# Polymer-forming cytoskeletal protein: substitutions in a three-helix minibinder

The target is a polymer-forming cytoskeletal protein from a Verrucomicrobiota bacterium.

Target sequence: MAAAGAPLAPAGAVAEVGLVARHFAQFMKAITGTVEGDLSVSEHLILQGMVTGNITVEQGGSLHLHGMCCKSLIVNLGGRATVHGMVSEDITNRGGNVSVFGMVVGSVHSQSGETHIAPSAVVKNKRSNVANDDGS

Starting binder, the first parent sequence: DEDENIEEMERFKKILKFILKLRKLVKNADKLSKEKLEELREVIDEYIEFLGELVDEFEGSNSAFVFVLKNFIRNLKQMKEKIEAEIKKKE

Predicted starting complex, target first:
């Protein structure tokens, strides 16, 4: 998050941010290297490295993509993905919760579920991608 | 503006393709001569410097491009660490 300059908040507010960050780290697994081929995500994962194939986020899975997906990202019903890094091809949301802050070189297809494309994201046709979630 | 972003995204895709080619070479680093490893290290160093210049170019103007570039650099640095470890084995 690139919001605002120096915080004016009191020491208590700074402590709360630190506590949340520690809690987050305790419940999340991180991958910093390269995963060859496809990856299926059924747990809470921070991907800082690279996946050379497709990534599929299943029900119960929660992906924070900081690194690279060299093909497509698919999010199934009950899955969750936050994209800060790069998806080299498409994102397809089939009923999960997708938030895009980074780069998607292909298209973002929202078949069902919730898809948010942040103003800072670099995607094709930002607004129309969200509107194309029917069966036509 | 949107056309410019599309052109930059295609550039980033080309950069990723090159990084993937480098990764394939680094994956087999144990089979390379010390001489080839040193050449590969130099190519990676030059590419890290190139991407650093791109980070400077986009800093303050597009946080998504900068985030992706920094991730590319992190991946290249990991490759360099593997190459340096293999060079040490051959000394």
């Amino acid at each position: 998050m690139a919001a605002a300059g120096a915080p004016l908040a009191p020491a208590g507010a700074v402590a709360e941010v630190g506590l949340v960050a520690r809690h987050f780290a305790q419940f999340m697994k991180a991958i910093t290297g390269t995963v060859e081929g496809d990856l299926s995500v059924s747990e809470h994962l921070i991907l800082q490295g690279m996946v050379t194939g497709n990534i599929t986020v299943e029900q119960g899975g929660s992906l924070h993509l900081h690194g690279m997906c060299c093909k497509s990202l698919i999010v199934n019903l009950g899955g969750r993905a936050t994209v800060h890094g790069m998806v080299s091809e498409d994102i397809t949301n089939r009923g999960g919760n997708v938030s895009v802050f980074g780069m998607v070189v292909g298209s973002v297809h929202s078949q069902s579920g919730e898809t948010h494309i942040a103003p800072s994201a670099v995607v094709k046709n930002k607004r129309s991608n969200v509107a194309n979630d029917d069966g036509s | 503006d949107e056309d410019e972003n599309i052109e930059e995204m295609e550039r980033f895709k080309k950069i990723l393709k090159f990084i993937l080619k480098l990764r394939k070479l680094v994956k087999n680093a144990d089979k390379l001569s010390k001489e080839k490893l040193e050449e590969l290290r130099e190519v990676i160093d030059e590419y890290i410097e190139f991407l650093g210049e791109l980070v400077d170019e986009f800093e303050g103007s597009n946080s998504a491009f900068v985030f992706v570039l920094k991730n590319f650099i992190r991946n290249l640095k990991q490759m360099k660490e593997k190459i340096e470890a293999e060079i040490k084995k051959k000394e």

The complexes were modelled by computer and the binding effects predicted from those models; nothing here was measured.

## Ile6Met, Glu10Ala and Val68Ala

Predicted affinity for the target after Ile6Met, Glu10Ala and Val68Ala was greatly reduced. In the parent sequence, Ile6 on helix 1 lay against the target's Lys124, Glu10 made only marginal contact with Val105, and Val68 on helix 3 packed against Gly85, Met86 and Met103. The mutant could not be placed reliably on the target, so its contacts cannot be compared. Val68Ala removed nonpolar bulk from a well-packed position, which may have contributed, but the three changes were not separated. The parent sequence was retained.

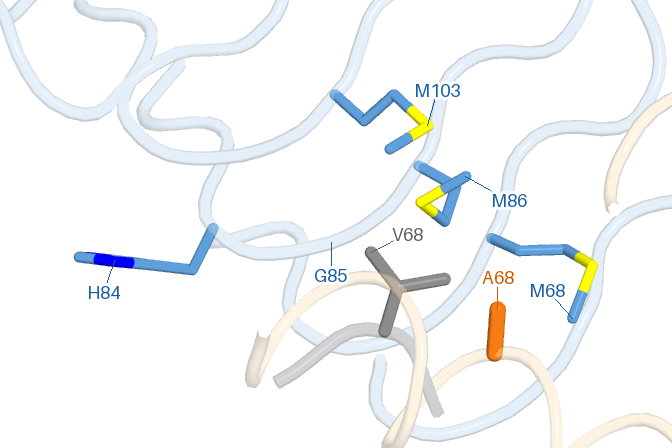
Val68Ala on the binder, with the old side chain in gray, the new one in orange and the target's Met68, His84, Gly85, Met86 and Met103 in blue. Here and below, any dashes link polar atoms that lie close in one sampled model; the discussion ignores those that don't recur across predictions.

## Glu2Asp, Met9Leu and Phe72Tyr

Introducing Glu2Asp, Met9Leu and Phe72Tyr into the binder decreased its predicted affinity for the target. Leu9, on helix 1, kept the contacts of Met9 with the target's Met103, Val105, Val122 and Val123, and added Lys124. Tyr72, on helix 3, still packed against Met68 and Met86. Asp2 lost a slight contact with Asn125. These contacts do not account for the loss, although Tyr72 may have paid a cost for placing a hydroxyl near two methionines. The parent sequence stood.

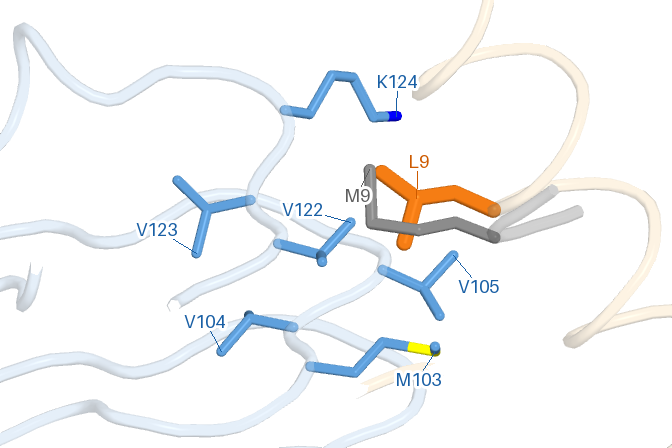
Met9Leu on the binder, beside the target's Met103, Val104, Val105, Val122, Val123 and Lys124.

## Ala64His, Phe72Trp and Gln78Met

It seems that Ala64His, Phe72Trp and Gln78Met, when placed together in the parent sequence, were strongly unfavorable to predicted binding. All three lie on helix 3. Ala64 had packed against the target's Gly102, Phe72 against Met68 and Met86, and the Gln78 side chain had hydrogen-bonded to the backbone of Thr32. No dependable arrangement of the mutant emerged. Two of the replacements, histidine and tryptophan, were larger than the originals, and crowding is a possible cause. The parent sequence was unchanged.

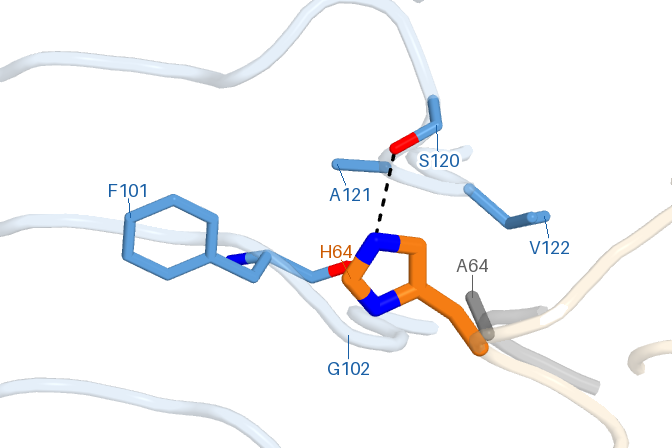
Ala64His on the binder, near the target's Phe101, Gly102, Ser120, Ala121 and Val122.

## Ile19Lys, Arg23Met and Phe67Tyr

With Ile19Lys, Arg23Met and Phe67Tyr swapped in, the binder was predicted to end up a weaker binder. On helix 1, Lys19 lost a marginal contact with the target's Met50. Arg23 had packed on Thr34 and formed a salt bridge with Glu36; Met23 only grazed Gln48. On helix 3, Phe67 had packed against His66, His84 and Gly85, whereas Tyr67 hydrogen-bonded to His84 and packed on His84, Phe101 and Ser120. The binder also adopted a different pose. Uncharged methionine could not replace the salt bridge, a likely part of the loss. The parent sequence was kept.

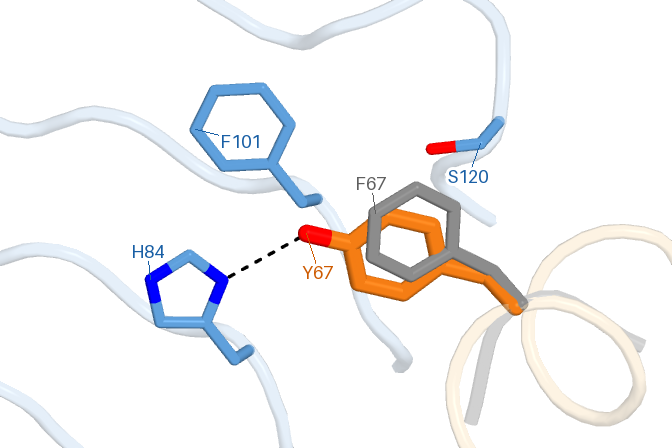
Phe67Tyr on the binder, with the old binder laid onto the new pose and the target's His84, Phe101 and Ser120 shown.

## Glu10Tyr, Ile19Thr and Ala64Met

For the variant Glu10Tyr, Ile19Thr and Ala64Met, the predicted change in affinity was a large loss. Glu10 and Ile19, both on helix 1, had made only slight contacts with the target's Val105 and Met50, while Ala64 on helix 3 packed against Gly102. The mutant's position on the target was too uncertain to read. Methionine is much bulkier than alanine, so position 64 may have been crowded, but the other two substitutions could also have contributed. The parent sequence remained in place.

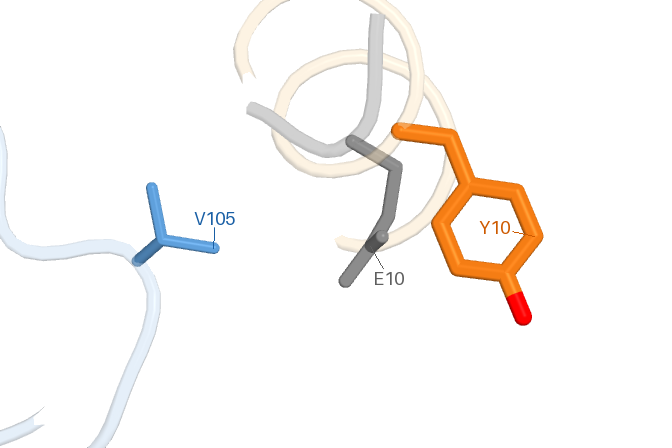
Glu10Tyr on the binder, with the variant laid onto the earlier design's pose beside the target's Val105.

## Glu2Arg, Asn71Leu and Arg74Asp

Predicted affinity for the target after Glu2Arg, Asn71Leu and Arg74Asp was greatly reduced. On helix 1, Arg2 came close to the target's Arg127, setting like charges near each other. On helix 3, the Asn71 side chain had hydrogen-bonded to the backbone of His66; Leu71 packed on Gly49 and Gly67 instead. Asp74 lost a slight contact with Gln48. The pose shifted, and Ile6, Phe12 and Leu16 lost contacts with Lys124, Met103 and Met86 respectively. Charge repulsion at position 2 may have contributed. The parent sequence was carried on unaltered.

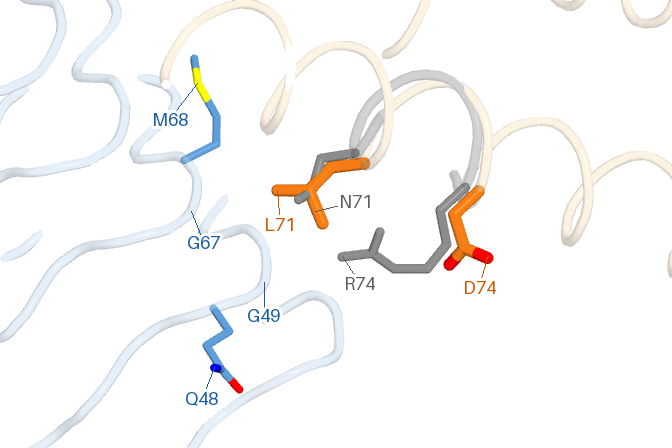
Asn71Leu and Arg74Asp on the binder, with the old binder laid onto the new pose and the target's Gln48, Gly49, Gly67 and Met68 shown.

## Phe12Val, Ala64Tyr and Phe67Asn

Introducing Phe12Val, Ala64Tyr and Phe67Asn into the binder greatly decreased its predicted affinity for the target. Phe12 on helix 1 had packed against the target's Met103. On helix 3, Ala64 had met Gly102, and Phe67 had covered His66, His84 and Gly85. The model gave no trustworthy pose for the mutant. Two aromatic side chains had been replaced by smaller ones, one of them polar, so lost nonpolar contact is a plausible explanation. The parent sequence was not replaced.

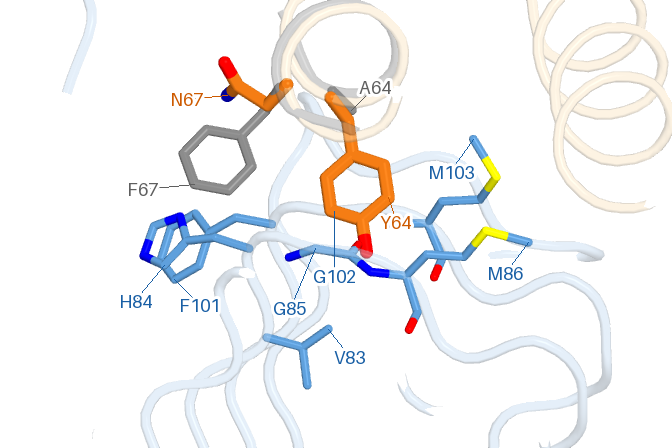
Ala64Tyr and Phe67Asn on the binder, with the variant laid onto the earlier design's pose near the target's Val83, His84, Gly85, Met86, Phe101, Gly102 and Met103.

## Leu16Ala, Ser63Leu and Val68Ile

It seems that Leu16Ala, Ser63Leu and Val68Ile, when placed in the parent sequence, were strongly unfavorable to predicted binding. Leu16 on helix 1 had packed against the target's Cys70 and Met86. On helix 3, Ser63 had no steady contact, while Val68 touched Gly85, Met86 and Met103. The mutant's binding pose was not resolved with confidence. Leu16Ala took away nonpolar bulk at a contact position, a possible contributor among the three. The parent sequence continued as before.

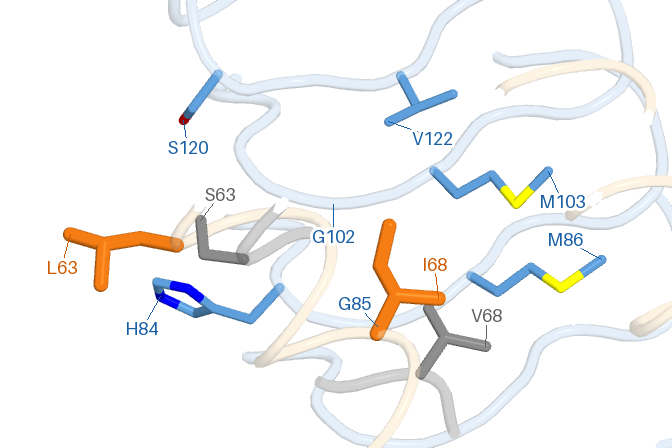
Val68Ile and Ser63Leu on the binder, near the target's His84, Gly85, Met86, Gly102, Met103, Ser120 and Val122.

## Glu2Ala, Ile19Trp and Phe65Tyr

With Glu2Ala, Ile19Trp and Phe65Tyr swapped in, the binder was predicted to end up far weaker. On helix 1, Ala2 lost a faint contact with the target's Asn125, while Trp19 packed on Met50, which Ile19 had scarcely reached. On helix 3, Phe65 had packed on Met103 and Val122; Tyr65 kept Met103 but exchanged Val122 for Met86. The pose shifted: Phe12 moved from Met103 to Met68 and Met86, Ala64 gained Gly85, and Leu16 and Leu20 lost Met86 and Cys70. Tyrosine's added polarity may have suited this nonpolar site poorly. The parent sequence was retained.

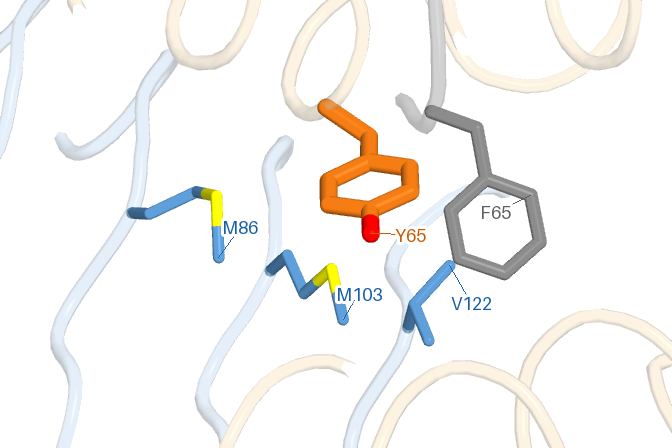
Phe65Tyr on the binder, beside the target's Met86, Met103 and Val122.

## Glu2Asp, Ile19Trp and Leu20Arg

For the variant Glu2Asp, Ile19Trp and Leu20Arg, the predicted change in affinity was a large loss. All three positions are on helix 1. Glu2 and Ile19 had made slight contacts with the target's Asn125 and Met50, whereas Leu20 packed firmly against Met50 and Cys70. The mutant had no well-defined pose. Leu20Arg placed a charge where a nonpolar side chain had met nonpolar neighbors, a plausible but unisolated cause. The parent sequence held its place.

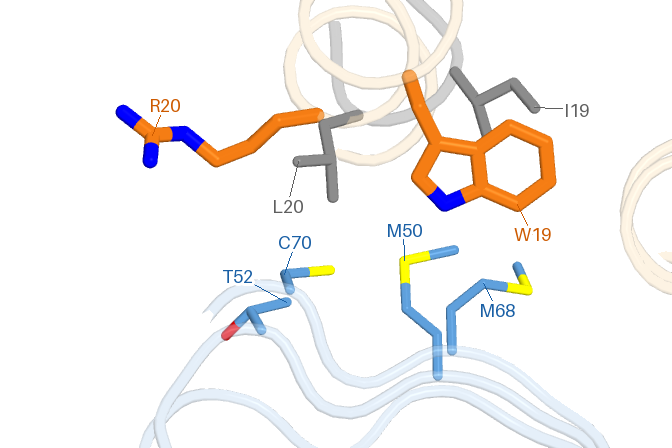
Leu20Arg and Ile19Trp on the binder, with the variant laid onto the earlier design's pose near the target's Met50, Thr52, Met68 and Cys70.

## Met9Phe, Lys13Ile and Lys27Phe

Predicted affinity for the target after Met9Phe, Lys13Ile and Lys27Phe was reduced. These substitutions also lie on helix 1. Phe9 kept all of Met9's contacts and added the target's Lys124; Ile13 kept Val105 and added Met86 and Ser88. Lys27, however, had formed a salt bridge with Glu36, and Phe27 made no steady contact. Elsewhere, Asn71 gained a hydrogen bond to the backbone of Gln48 and Asn5 lost Val122. The missing charge pair may have outweighed the added packing. The parent sequence stayed the same.

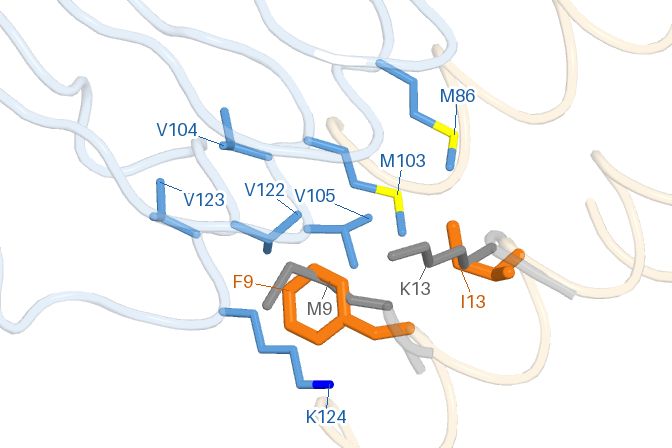
Met9Phe and Lys13Ile on the binder, near the target's Met86, Met103, Val104, Val105, Val122, Val123 and Lys124.

## Glu2Asn, Ser63Leu and Asn75Lys

Introducing Glu2Asn, Ser63Leu and Asn75Lys into the binder greatly decreased its predicted affinity for the target. Glu2 on helix 1 had barely met the target's Asn125, and Ser63 on helix 3 had no steady partner. Asn75, also on helix 3, had packed against Met50 and Met68. The mutant yielded no pose worth interpreting. Lysine's longer, charged side chain may have fitted poorly beside the methionines, though the effects were not separated. The parent sequence was again kept.

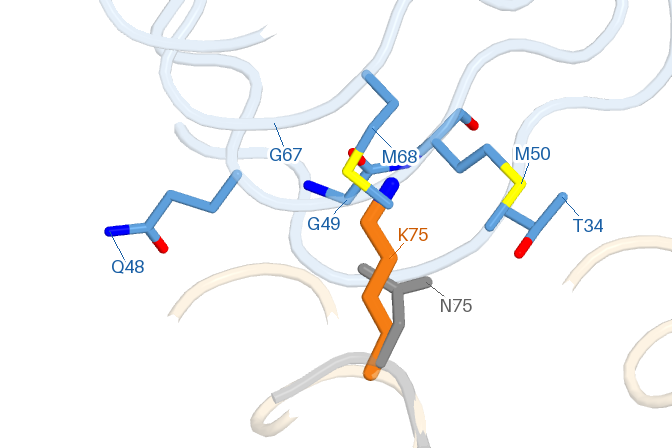
Asn75Lys on the binder, with the variant laid onto the earlier design's pose near the target's Thr34, Gln48, Gly49, Met50, Gly67 and Met68.

## Glu2Lys, Phe12Ile and Gln78Ala

It seems that Glu2Lys, Phe12Ile and Gln78Ala, when placed in the parent sequence, were strongly unfavorable to predicted binding. On helix 1, Glu2 had touched the target's Asn125 lightly and Phe12 had packed against Met103. On helix 3, the Gln78 side chain had hydrogen-bonded to the backbone of Thr32. Contacts in the mutant could not be read with confidence. Replacing aromatic Phe12 with smaller isoleucine may have weakened packing. The parent sequence was left as it was.

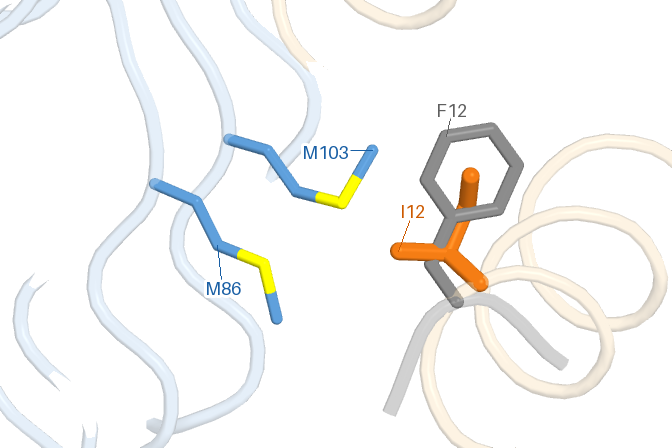
Phe12Ile on the binder, beside the target's Met86 and Met103.

## Leu20Gln, Gly52Lys and Phe67Tyr

With Leu20Gln, Gly52Lys and Phe67Tyr swapped in, the binder was predicted to end up a stronger binder. On helix 1, Gln20 kept Leu20's contact with the target's Cys70 but lost Met50. Lys52 on helix 2, like Gly52, made no steady contact. On helix 3, Tyr67 still packed on His84 and Gly85, and its earlier packing on His66 gave way to a hydrogen bond with that residue. Val68 lost Gly85. The polar hydroxyl of Tyr67 may have helped beside the histidines, but no single substitution can be credited. This mutant became the new parent sequence.

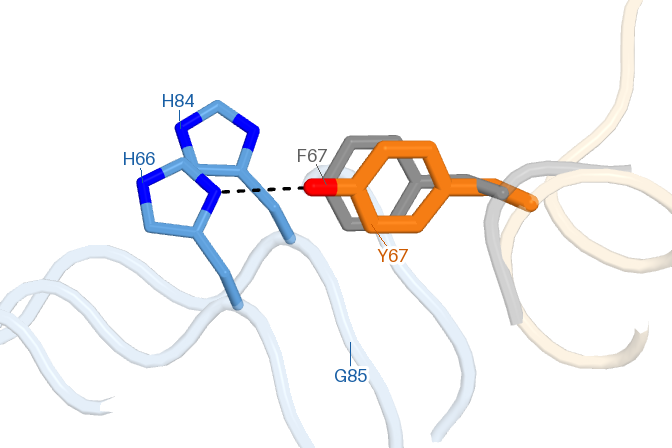
Phe67Tyr on the binder, beside the target's His66, His84 and Gly85.

## Glu2Ser, Asp3Arg and Phe65Val

For the variant Glu2Ser, Asp3Arg and Phe65Val, the predicted change in affinity was a large loss. Ser2 on helix 1 lost a slight contact with the target's Asn125, and position 3 had no steady contact before or after. On helix 3, Phe65 had packed against Met103 and Val122, which Val65 barely reached. Lost aromatic bulk at position 65 is the likeliest explanation from the contacts, though it was not tested alone. The new parent sequence was retained.

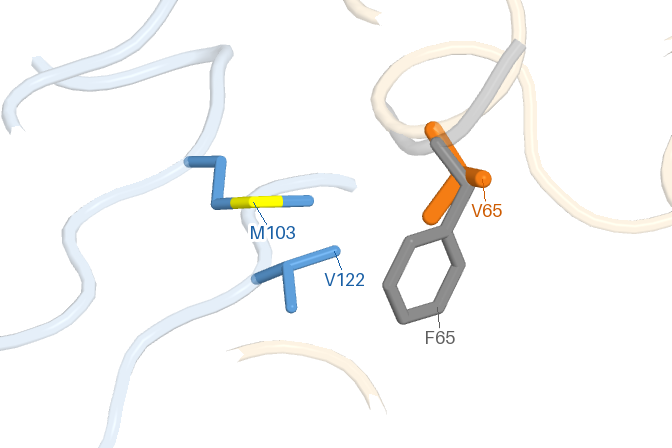
Phe65Val on the binder, beside the target's Met103 and Val122.

## Ile6Leu, Arg23Tyr and Gln78Val

Predicted affinity for the target after Ile6Leu, Arg23Tyr and Gln78Val was greatly improved. On helix 1, Leu6 packed on the target's Lys124, which Ile6 had only grazed in this parent. Arg23 had packed on and hydrogen-bonded to Thr34 and paired with Glu36; Tyr23 gave up the salt bridge, kept packing on Thr34 and added Met50. On helix 3, Val78 lost the hydrogen bond to Thr32's backbone. Phe12 gained Met86, Ile19 and Gln20 gained Met50, and Tyr67 lost Gly85. Broader nonpolar packing around Met50 may have compensated for the lost polar contacts. This mutant replaced its parent.

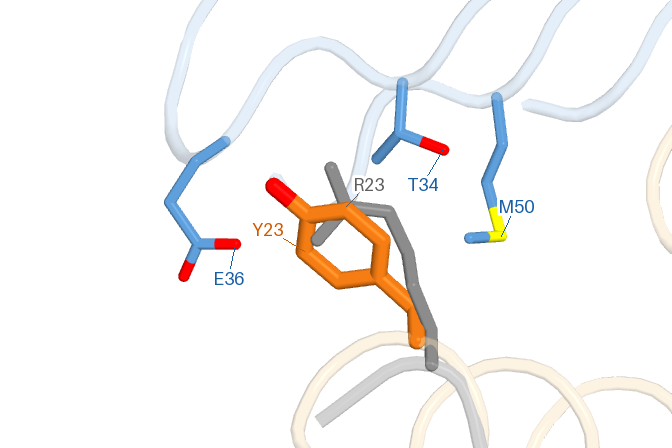
Arg23Tyr on the binder, near the target's Thr34, Glu36 and Met50.

## The final sequence

The last mutant was the best overall, with a predicted affinity far above that of the starting binder.

Final binder: DEDENLEEMERFKKILKFIQKLYKLVKNADKLSKEKLEELREVIDEYIEFLKELVDEFEGSNSAFVYVLKNFIRNLKVMKEKIEAEIKKKE

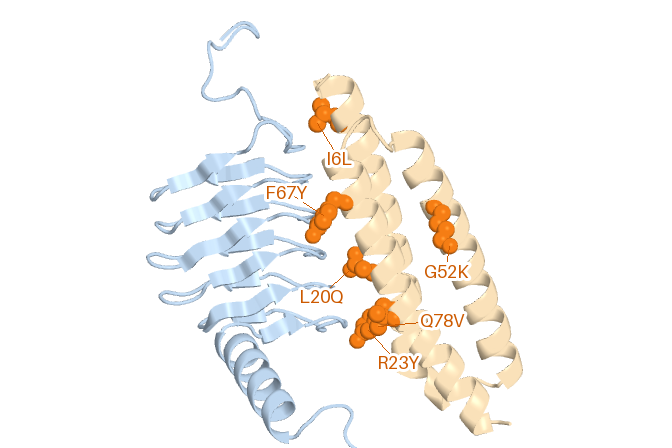
The whole final complex, with the target in pale blue, the binder in pale orange and the side chains that differ from the start as orange spheres.

## What this target wants from a binder

The predictions favor a nonpolar core drawn from helices 1 and 3. In the final model, the binder's Met9, Phe12, Leu16, Phe65, Val68 and Phe72 cover the target's Met68, Cys70, Met86, Met103, Val105 and Val122. Every substitution tried at these six positions came in a weaker mutant, including mild ones, so keeping the original side chains is the safer choice. Because the changes came in groups, none of these positions is proven decisive.

Ala64 meets Gly102, and histidine, methionine and tyrosine there all accompanied large predicted losses; a small residue is favored. At the edge, position 23 did well as tyrosine, and poorly as methionine in a mutant whose pose had changed. Position 20 accepted glutamine but not, apparently, arginine.

Polar side chains are favored where they have partners: Tyr67 by His66 and His84, and Asn71, Arg74 and Asn75 by the backbone around Gly49 and His66. Tyr67 also appeared in a weaker mutant, so its benefit depends on context. Glu2 pairs with Arg127 in the final model, which argues against positive charge there. Yet not every polar contact was essential, since the best design lost those of Arg23 and Gln78. The predictions advise against trimming the nonpolar core, crowding Ala64 or placing charge beside the methionines.